The site on acylphosphatase posed a mixed chemical problem. A glycine-rich loop offered backbone groups that called for polar partners, while the adjoining helix displayed bulky tryptophans among charged residues. A 92-residue minibinder had to accommodate both surfaces. All structures were computed, and each verdict on binding came from assessing the modelled interface, not from an experiment.

Target sequence: MSAAEVRLTAWVHGRVQGVGFRWWTRCRALELGLTGYAANQADGRVLVVAQGSRESGEQLLRLLQGGATPGRVDKVVADWSEASQRIAGFSER

Starting binder sequence: STEQFEELLEEFKELRERQEKLIEDAKAAGNVKELKEEIEYMEKLDFSMKNEEGESVLDLPVEEAIKIFEFNLKNIENLIKFVEEILARRAQ

Predicted starting complex, target first:
């Protein structure tokens, strides 16, 4: 049948809050067919959770690190797991 | 989907208009006293209204506040261009 979906959990460090980063991330995720969300964290990071194909998740991770984001991304700490819970759409939180 | 990007484009264009008006109103008044509600609205939508030291535009000279608004406007304009490119590539 279809390939199992994966979950990317990416902790994005840098000047990434208050610069439209969550909107940009949503646009990229929608383009890639990923579901999930981007959420500002109290410590200044952005948490990006994306579910879908491994290929799409890897592309999103490359884009987050690729230098074309709003603001400035200094580091991305990523973890991969099985997509155990369905998420509808992609939102900014 | 194409519909989602069209909705996002409309939303970003509305944000551009709001940010442009914020700049115009600040310049006309010479201060941001009457603009608190609009400033808070934009901040909730991921457009910071603080300088590097964490000081709110409400506590800054109007010239400094306007520089922050113009930075936000540029970021909104970049989002518009980005979505327009997506829609152009998806057009048949």
């Amino acid at each position: 049948m279809s390939a199992a979906e994966v979950r990317l959990t990416a902790w994005v460090h840098g000047r990434v809050q208050g610069v439209g980063f969550r909107w940009w991330t949503r646009c990229r995720a929608l383009e890639l067919g990923l579901t999930g969300y981007a959420a500002n964290q109290a410590d200044g990071r952005v948490l990006v959770v994306a579910q879908g194909s491994r290929e799409s998740g890897e592309q999103l991770l490359r884009l987050l690190q690729g230098g074309a984001t709003p603001g400035r991304v200094d580091k991305v700490v990523a973890d991969w797991s099985e997509a155990s819970q369905r998420i509808a759409g992609f939102s900014e939180r | 989907s194409t519909e989602q990007f069209e909705e996002l484009l409309e939303e970003f264009k509305e944000l551009r208009e709001r940010q442009e008006k914020l700049i115009e109103d600040a310049k006309a008044a010479g201060n941001v006293k009457e603009l608190k509600e609009e400033i808070e609205y934009m901040e909730k939508l991921d457009f910071s209204m603080k300088n590097e030291e964490g000081e709110s535009v409400l506590d800054l000279p109007v010239e400094e506040a306007i520089k922050i608004f113009e930075f936000n406007l540029k970021n909104i304009e970049n989002l518009i261009k980005f979505v327009e490119e997506i829609l152009a590539r998806r057009a048949q």

Each mutant was made from, and compared with, the best design so far, termed the incumbent. Mutations always refer to the binder.

The first mutant combined p.Phe47Val and p.Asn75Ile. Loop residue Phe47 had packed against the target's Gly20 and Trp23, while Asn75 in helix 3 grazed its Val19. Predicted affinity decreased sharply. Val47 retained only the Trp23 contact, and although Ile75 reached Val19 and Trp23, the binder's Asp46 lost its hydrogen bond to the target's Gly18 backbone. The loop may have been less well seated, through either mutation.

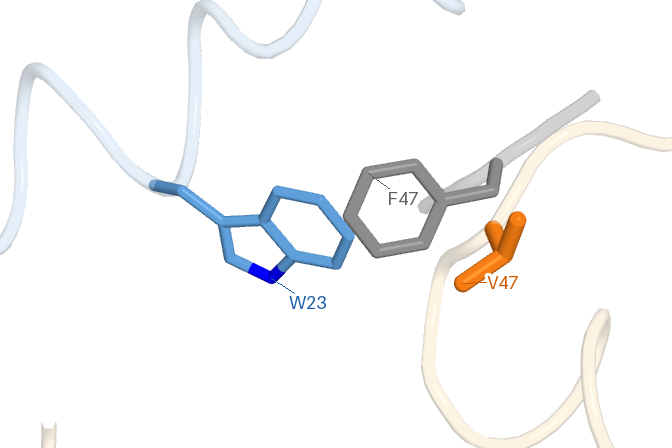
View of p.Phe47Val by target Trp23, with the old binder laid onto the new pose (old side chain gray, new orange, target residues blue). These views use one predicted model apiece and draw its polar contacts as dashes; the text counts only contacts that most of the models share.

In p.Asp46Glu, a binder loop residue grew by one methylene. Asp46 had hydrogen-bonded to the target's backbone from Gly18 to Arg22 and to Asn40, and formed a salt bridge with Arg22. A large decrease in predicted affinity followed. Glu46 kept the salt bridge and a main-chain bond to Val19 but lost the other hydrogen bonds. Charge alone was apparently insufficient: the carboxylate probably needed aspartate's short reach to fit among the backbone amides.

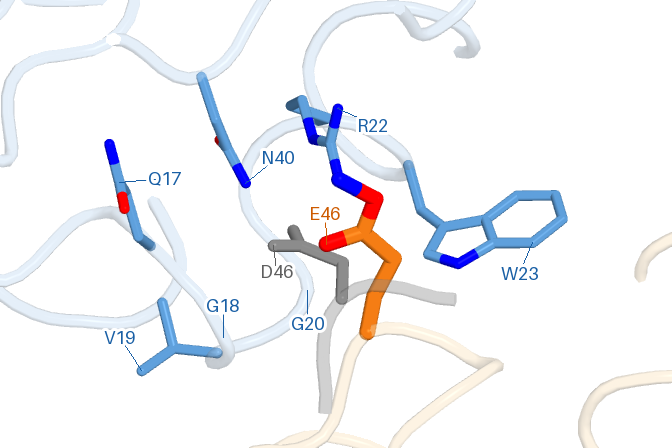
Close-up of p.Asp46Glu with target residues Gln17 to Gly20, Arg22, Trp23 and Asn40.

The pair p.Leu79Trp and p.Ile86Lys altered helix 3, where Leu79 had rested on the target's Trp23 and Trp24, and Ile86 on its Glu31. Predicted affinity fell steeply, and the binder could not be placed reliably. An indole may have crowded the target's tryptophans, though the lysine's share was unknown.

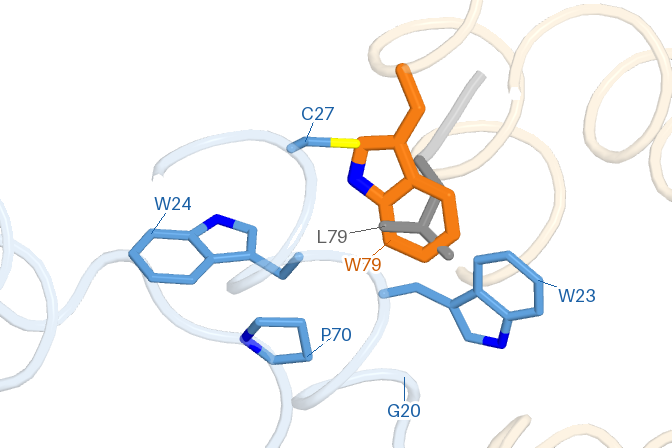
Close-up of p.Leu79Trp with target Gly20, Trp23, Trp24, Cys27 and Pro70.

Next, p.Phe5His accompanied p.Asp46Leu. Phe5 in helix 1 had covered the target's Cys27, Leu30 and Glu31, and Asp46 had bonded to its glycine-rich loop. This mutant showed a large decrease in predicted affinity and no dependable binding mode. Leucine could supply neither a salt bridge nor side-chain hydrogen bonds, a plausible cause, although the more polar histidine may have contributed.

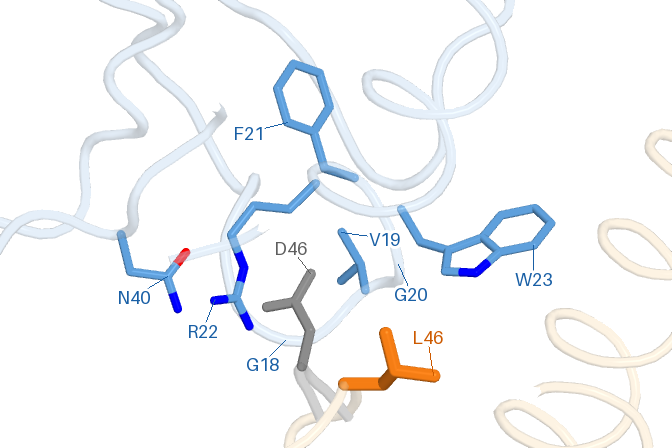
Close-up of p.Asp46Leu with target residues Gly18 to Trp23 and Asn40.

Two neighbours in helix 1 changed in p.Glu11Gly and p.Phe12Tyr. Both had contacted the target's Trp23, and Phe12 also its Cys27. Predicted affinity dropped greatly, leaving the pose uncertain. Glycine could have destabilized the helix, or the tyrosine hydroxyl could have been buried without a partner.

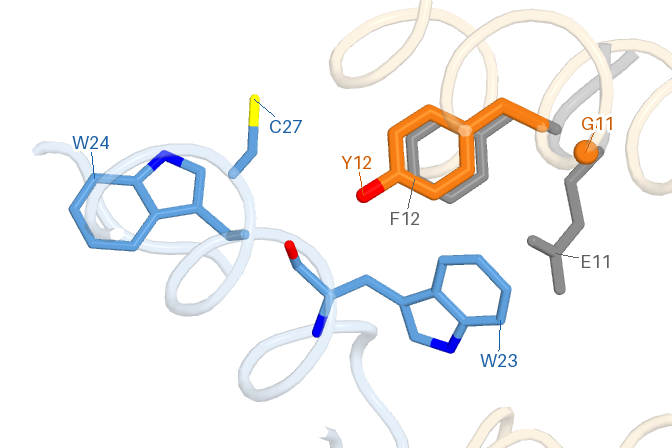
Close-up of p.Phe12Tyr and p.Glu11Gly with target Trp23, Trp24 and Cys27.

The mutations p.Phe12Trp and p.Leu79Asp replaced residues that had met the target's Trp23 from different helices, with Phe12 also touching Cys27 and Leu79 touching Trp24. The decrease in predicted affinity was large, and no credible complex emerged. Added bulk and a carboxylate in a nonpolar patch were both possible liabilities.

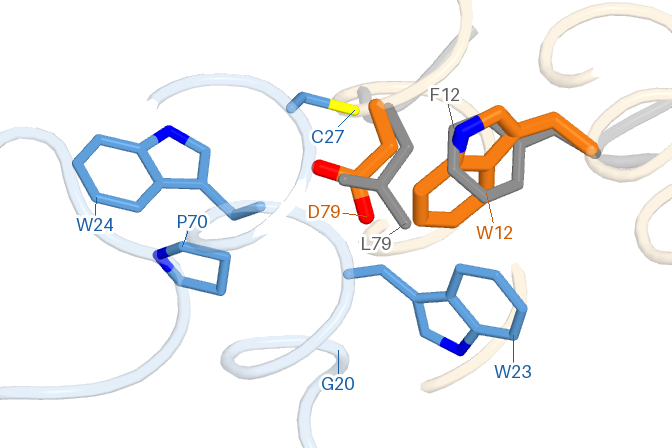
The p.Leu79Asp and p.Phe12Trp mutant laid onto the earlier design's pose, with target Gly20, Trp23, Trp24, Cys27 and Pro70.

The single mutation p.Phe82Arg removed a helix 3 ring that had lain against the target's Trp24, Cys27 and Arg28. Predicted affinity decreased. Arg82 formed a salt bridge with Glu31 but came close to the like-charged Arg28, and the binder's Phe5 and Phe12 lost contact with Cys27. The ion pair apparently did not repay the repulsion and lost nonpolar packing.

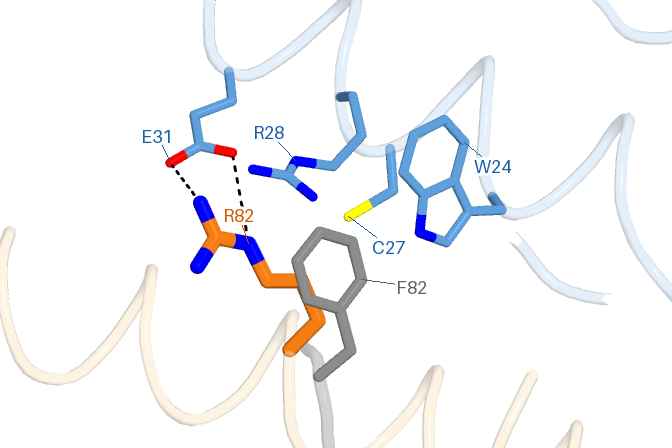
Close-up of p.Phe82Arg with target Trp24, Cys27, Arg28 and Glu31.

With p.Phe47Ser, a small polar side chain replaced the ring that had covered the target's Gly20 and Trp23. Predicted affinity decreased substantially. Ser47 merely brushed Gly18 and Trp23, and the binder's Phe82 lost contact with the target's Trp24. Made alone, this mutation implicated the ring itself, which probably filled the space left open beside the glycine.

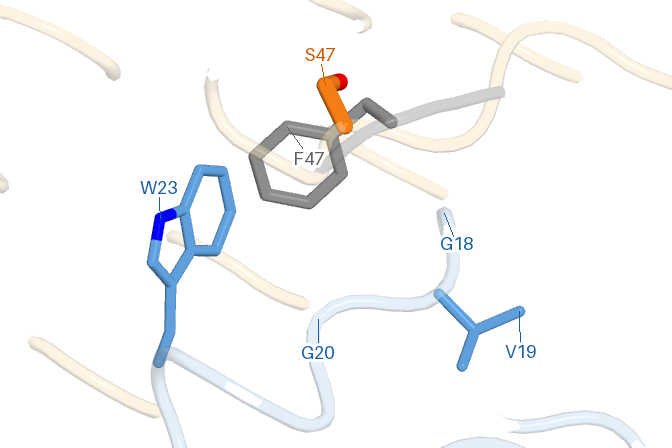
Close-up of p.Phe47Ser with target Gly18, Val19, Gly20 and Trp23.

Another mutant carried p.Phe47Tyr, at the same contact with the target's Gly20 and Trp23, and p.Ile86Phe, beside its Glu31. The result was a decrease in predicted affinity. Both new rings kept those contacts, and Tyr47 added Val19, but the binder's Asp46 lost its bond to the target's Arg22 backbone and Phe82 left Trp24. Either enlargement might have nudged the binder out of register.

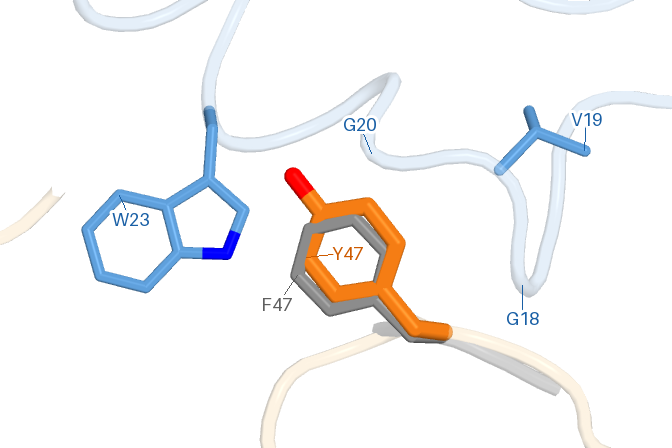
Close-up of p.Phe47Tyr with target Gly18, Val19, Gly20 and Trp23.

Acidic side chains were introduced by p.Lys44Glu and p.Phe47Glu. Lys44 in helix 2 had only skimmed the target's Arg22, whereas Phe47 had packed on Gly20 and Trp23. Predicted affinity was greatly reduced. Glu44 found no stable partner, Glu47 scarcely reached Trp23, and the binder's Asp46 lost hydrogen bonds to the target's Val19 and Gly20. This suggested that packing at position 47 supported the neighbouring polar network, although the mutations were not separated.

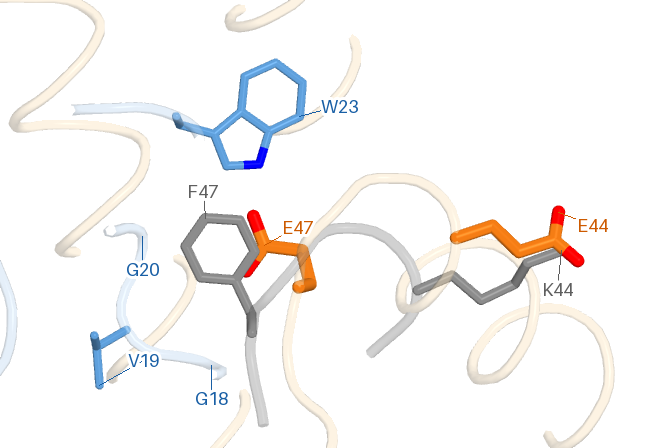
Close-up of p.Phe47Glu and p.Lys44Glu with target Gly18, Val19, Gly20 and Trp23.

In helix 3, p.Asn75Val was combined with p.Phe82Trp. Asn75 had lightly touched the target's Val19, and Phe82 had spanned its Trp24, Cys27 and Arg28. Predicted affinity decreased steeply. Val75 packed on Val19, while Trp82 kept Trp24 but exchanged its other partners for Pro70. The binder's Asp46 lost side-chain bonds to the target backbone from Gly20 to Arg22, so one or both mutations probably shifted the pose.

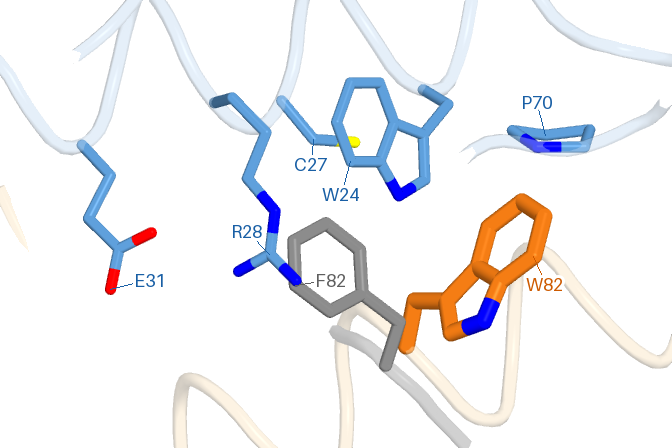
Close-up of p.Phe82Trp with target Trp24, Cys27, Arg28, Glu31 and Pro70.

The mutation p.Asn75Met changed only the residue at the edge of the target's Val19. It lowered predicted affinity. Met75 packed on Val19, but the binder's Phe47 lost contact with the target's Gly20. As with isoleucine and valine here, added nonpolar contact coincided with disturbance of the binder loop, suggesting that a small polar residue fitted better.

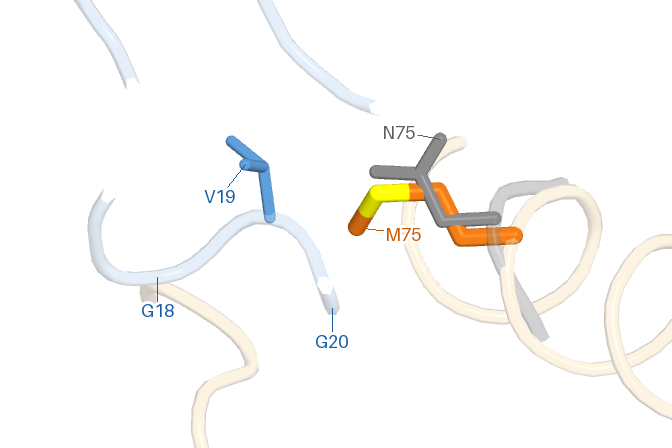
Close-up of p.Asn75Met with target Gly18, Val19 and Gly20.

In helix 1, p.Leu15Phe replaced a leucine that had made no persistent contact with the target. Predicted affinity increased, and this mutant became the incumbent. Phe15 packed on the target's Trp23 without displacing other contacts. The larger ring probably bridged a gap that leucine had left, burying more of the indole.

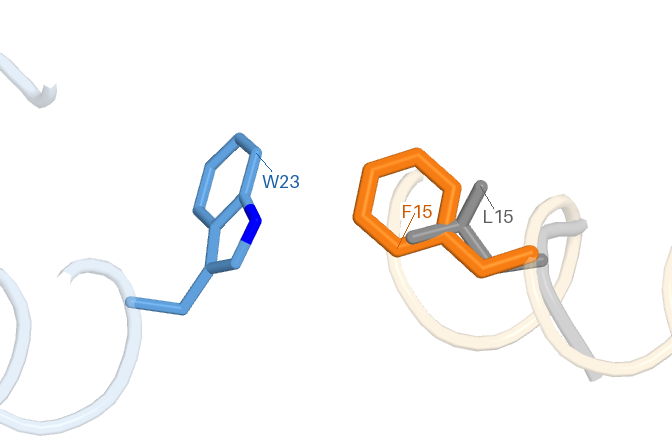
Close-up of p.Leu15Phe with target Trp23.

The mutations p.Glu11Lys and p.Leu45Gln were added to that design. In it, Glu11 had only glanced against the target's Trp23, to which Leu45 in helix 2 made a hydrogen bond through its backbone. An increase in predicted affinity carried both mutations forward. Lys11 packed on Trp23, and Gln45 preserved the backbone bond. Lysine's long aliphatic stem and positive charge could have suited the indole face, but the gain could not be assigned to either mutation.

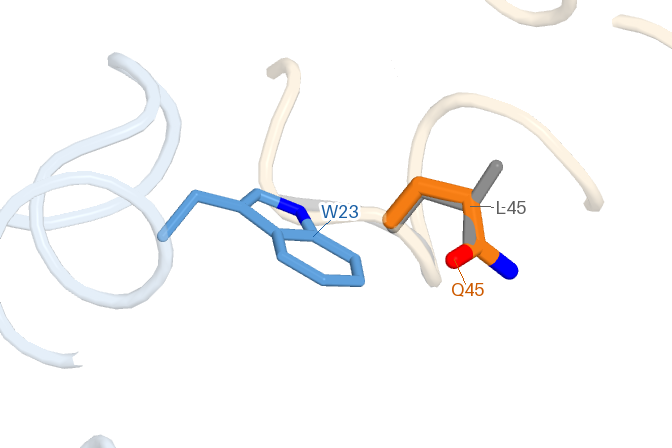
Close-up of p.Leu45Gln with target Trp23.

Helix 3 then received p.Phe82Leu and p.Arg90Met. Phe82 had contacted the target's Trp24, Cys27 and Arg28, whereas Arg90 had no steady partner. Predicted affinity rose, making this mutant the incumbent. Leu82 kept Trp24 and Arg28 but gave up Cys27, and Met90 remained out of contact. The contacts did not explain the gain. A compact nonpolar residue may have fitted position 82 more easily, consistent with the arginine and tryptophan mutants, but an indirect effect from position 90 remained possible.

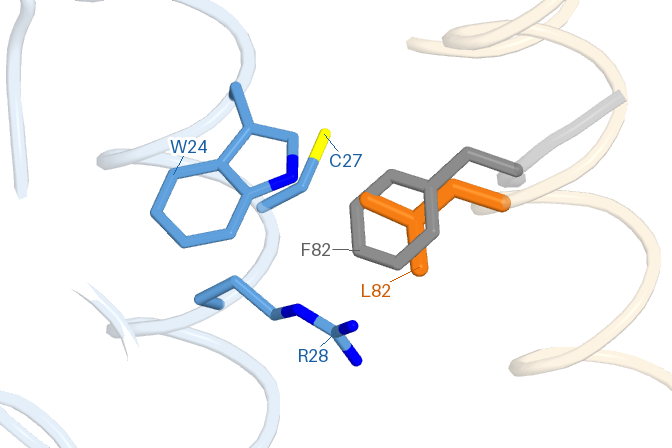
Close-up of p.Phe82Leu with target Trp24, Cys27 and Arg28.

The pair p.Leu8Met and p.Phe71Ala altered a helix 1 contact with the target's Trp23 and a helix 3 contact with its Arg15 and Val19. Predicted affinity was essentially unchanged, and the incumbent was retained. Met8 moved onto the target's Arg26, Cys27 and Leu30, while Ala71 lost touch with the target. Either both positions were tolerant or a gain offset a loss.

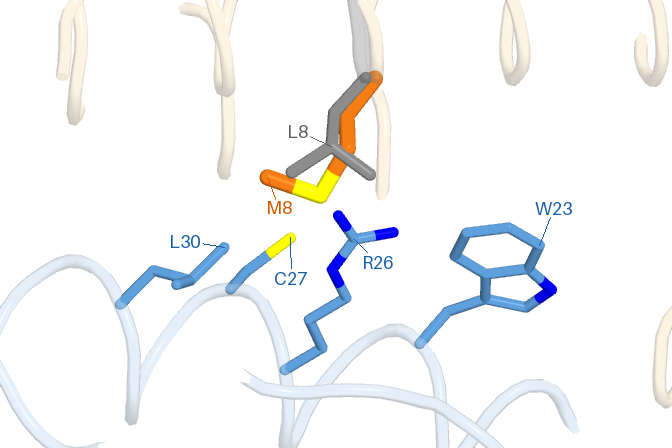
Close-up of p.Leu8Met with target Trp23, Arg26, Cys27 and Leu30.

Polar residues entered through p.Phe15Gln and p.Leu79Arg. Both old side chains had packed on the target's Trp23, and Leu79 also on Trp24. Predicted affinity decreased drastically, with no trustworthy pose. The pair probably stripped nonpolar cover from the tryptophans, although neither mutation was examined alone.

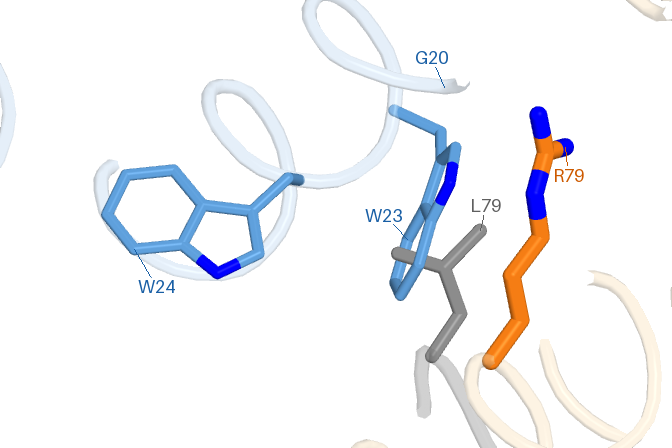
Close-up of p.Leu79Arg with target Gly20, Trp23 and Trp24.

In the binder loop, p.Ser48Asn was paired with p.Glu52Phe. Ser48 had packed on the target's Gly18 and bonded to it backbone to backbone, while Glu52 formed a salt bridge with the target's Arg15. Predicted affinity stayed about level, so neither mutation was kept. Asn48 preserved both interactions, as expected where the main chain supplied the bond. Phe52 hardly touched Arg15, suggesting that the salt bridge contributed little or that its loss was offset.

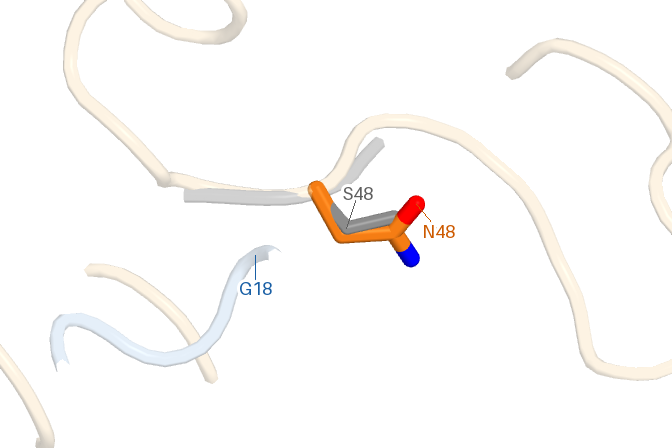
Close-up of p.Ser48Asn with target Gly18.

The mutation p.Phe47Glu recurred alongside p.Leu79Val. In the incumbent, Phe47 had covered the target's Val19, Gly20 and Trp23, and Leu79 its Trp23 and Trp24. A large decrease in predicted affinity resulted. Glu47 only grazed Arg22, Val79 lost Trp24, and the binder's Lys11 and Phe15 both left Trp23, with Lys11 approaching the target's like-charged Arg26. The nonpolar cluster appeared to have loosened, as might follow from either mutation.

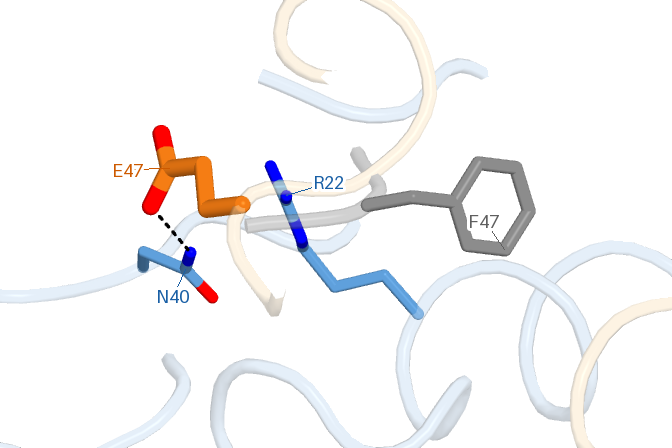
View of p.Phe47Glu with target Arg22 and Asn40, the old binder laid onto the new pose.

The best design overall carried p.Glu11Lys, p.Leu15Phe, p.Leu45Gln, p.Phe82Leu and p.Arg90Met. Its interface was modelled with confidence, and its predicted affinity showed a large increase over the starting design.

Final binder sequence: STEQFEELLEKFKEFRERQEKLIEDAKAAGNVKELKEEIEYMEKQDFSMKNEEGESVLDLPVEEAIKIFEFNLKNIENLIKLVEEILARMAQ

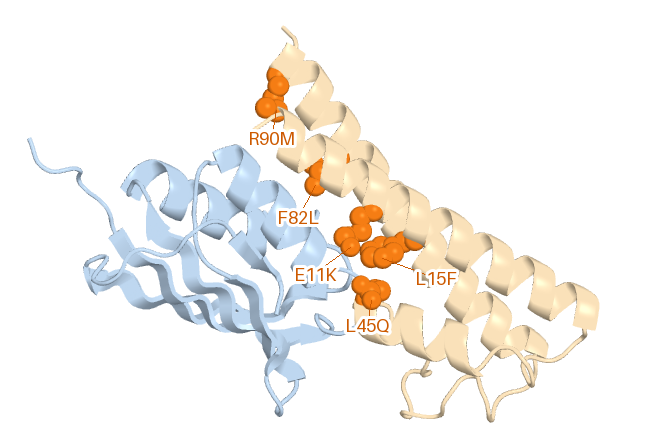
The whole final complex, with the target pale blue, the binder pale orange and side chains differing from the start as orange spheres.

The predictions favored a precise polar anchor beside a closely fitted nonpolar cluster. The anchor was the binder's Asp46, whose short carboxylate engaged the target's loop backbone and Arg22, with Phe47 alongside covering Val19, Gly20 and Trp23. Binder position 75 favored asparagine, which in the final model bonded to the target's Val19 backbone. Around the target's Trp23 and Trp24, the preferred binder residues were phenylalanine at 12 and 15 and leucine at 79 and 82, with Phe5 and Ile86 extending the cover towards the target's Cys27 and Glu31. Apart from Phe15, support for these packing residues came largely from paired mutations. Binder positions 8, 48, 52 and 71 appeared more permissive.

The predictions argued against lengthening or neutralizing Asp46, replacing Phe47 with a small or polar residue, making position 75 hydrophobic, or placing charges or tryptophan at 79 and 82. Added contacts were generally unfavorable when they came at the expense of the binder's hold on the target's glycine-rich loop.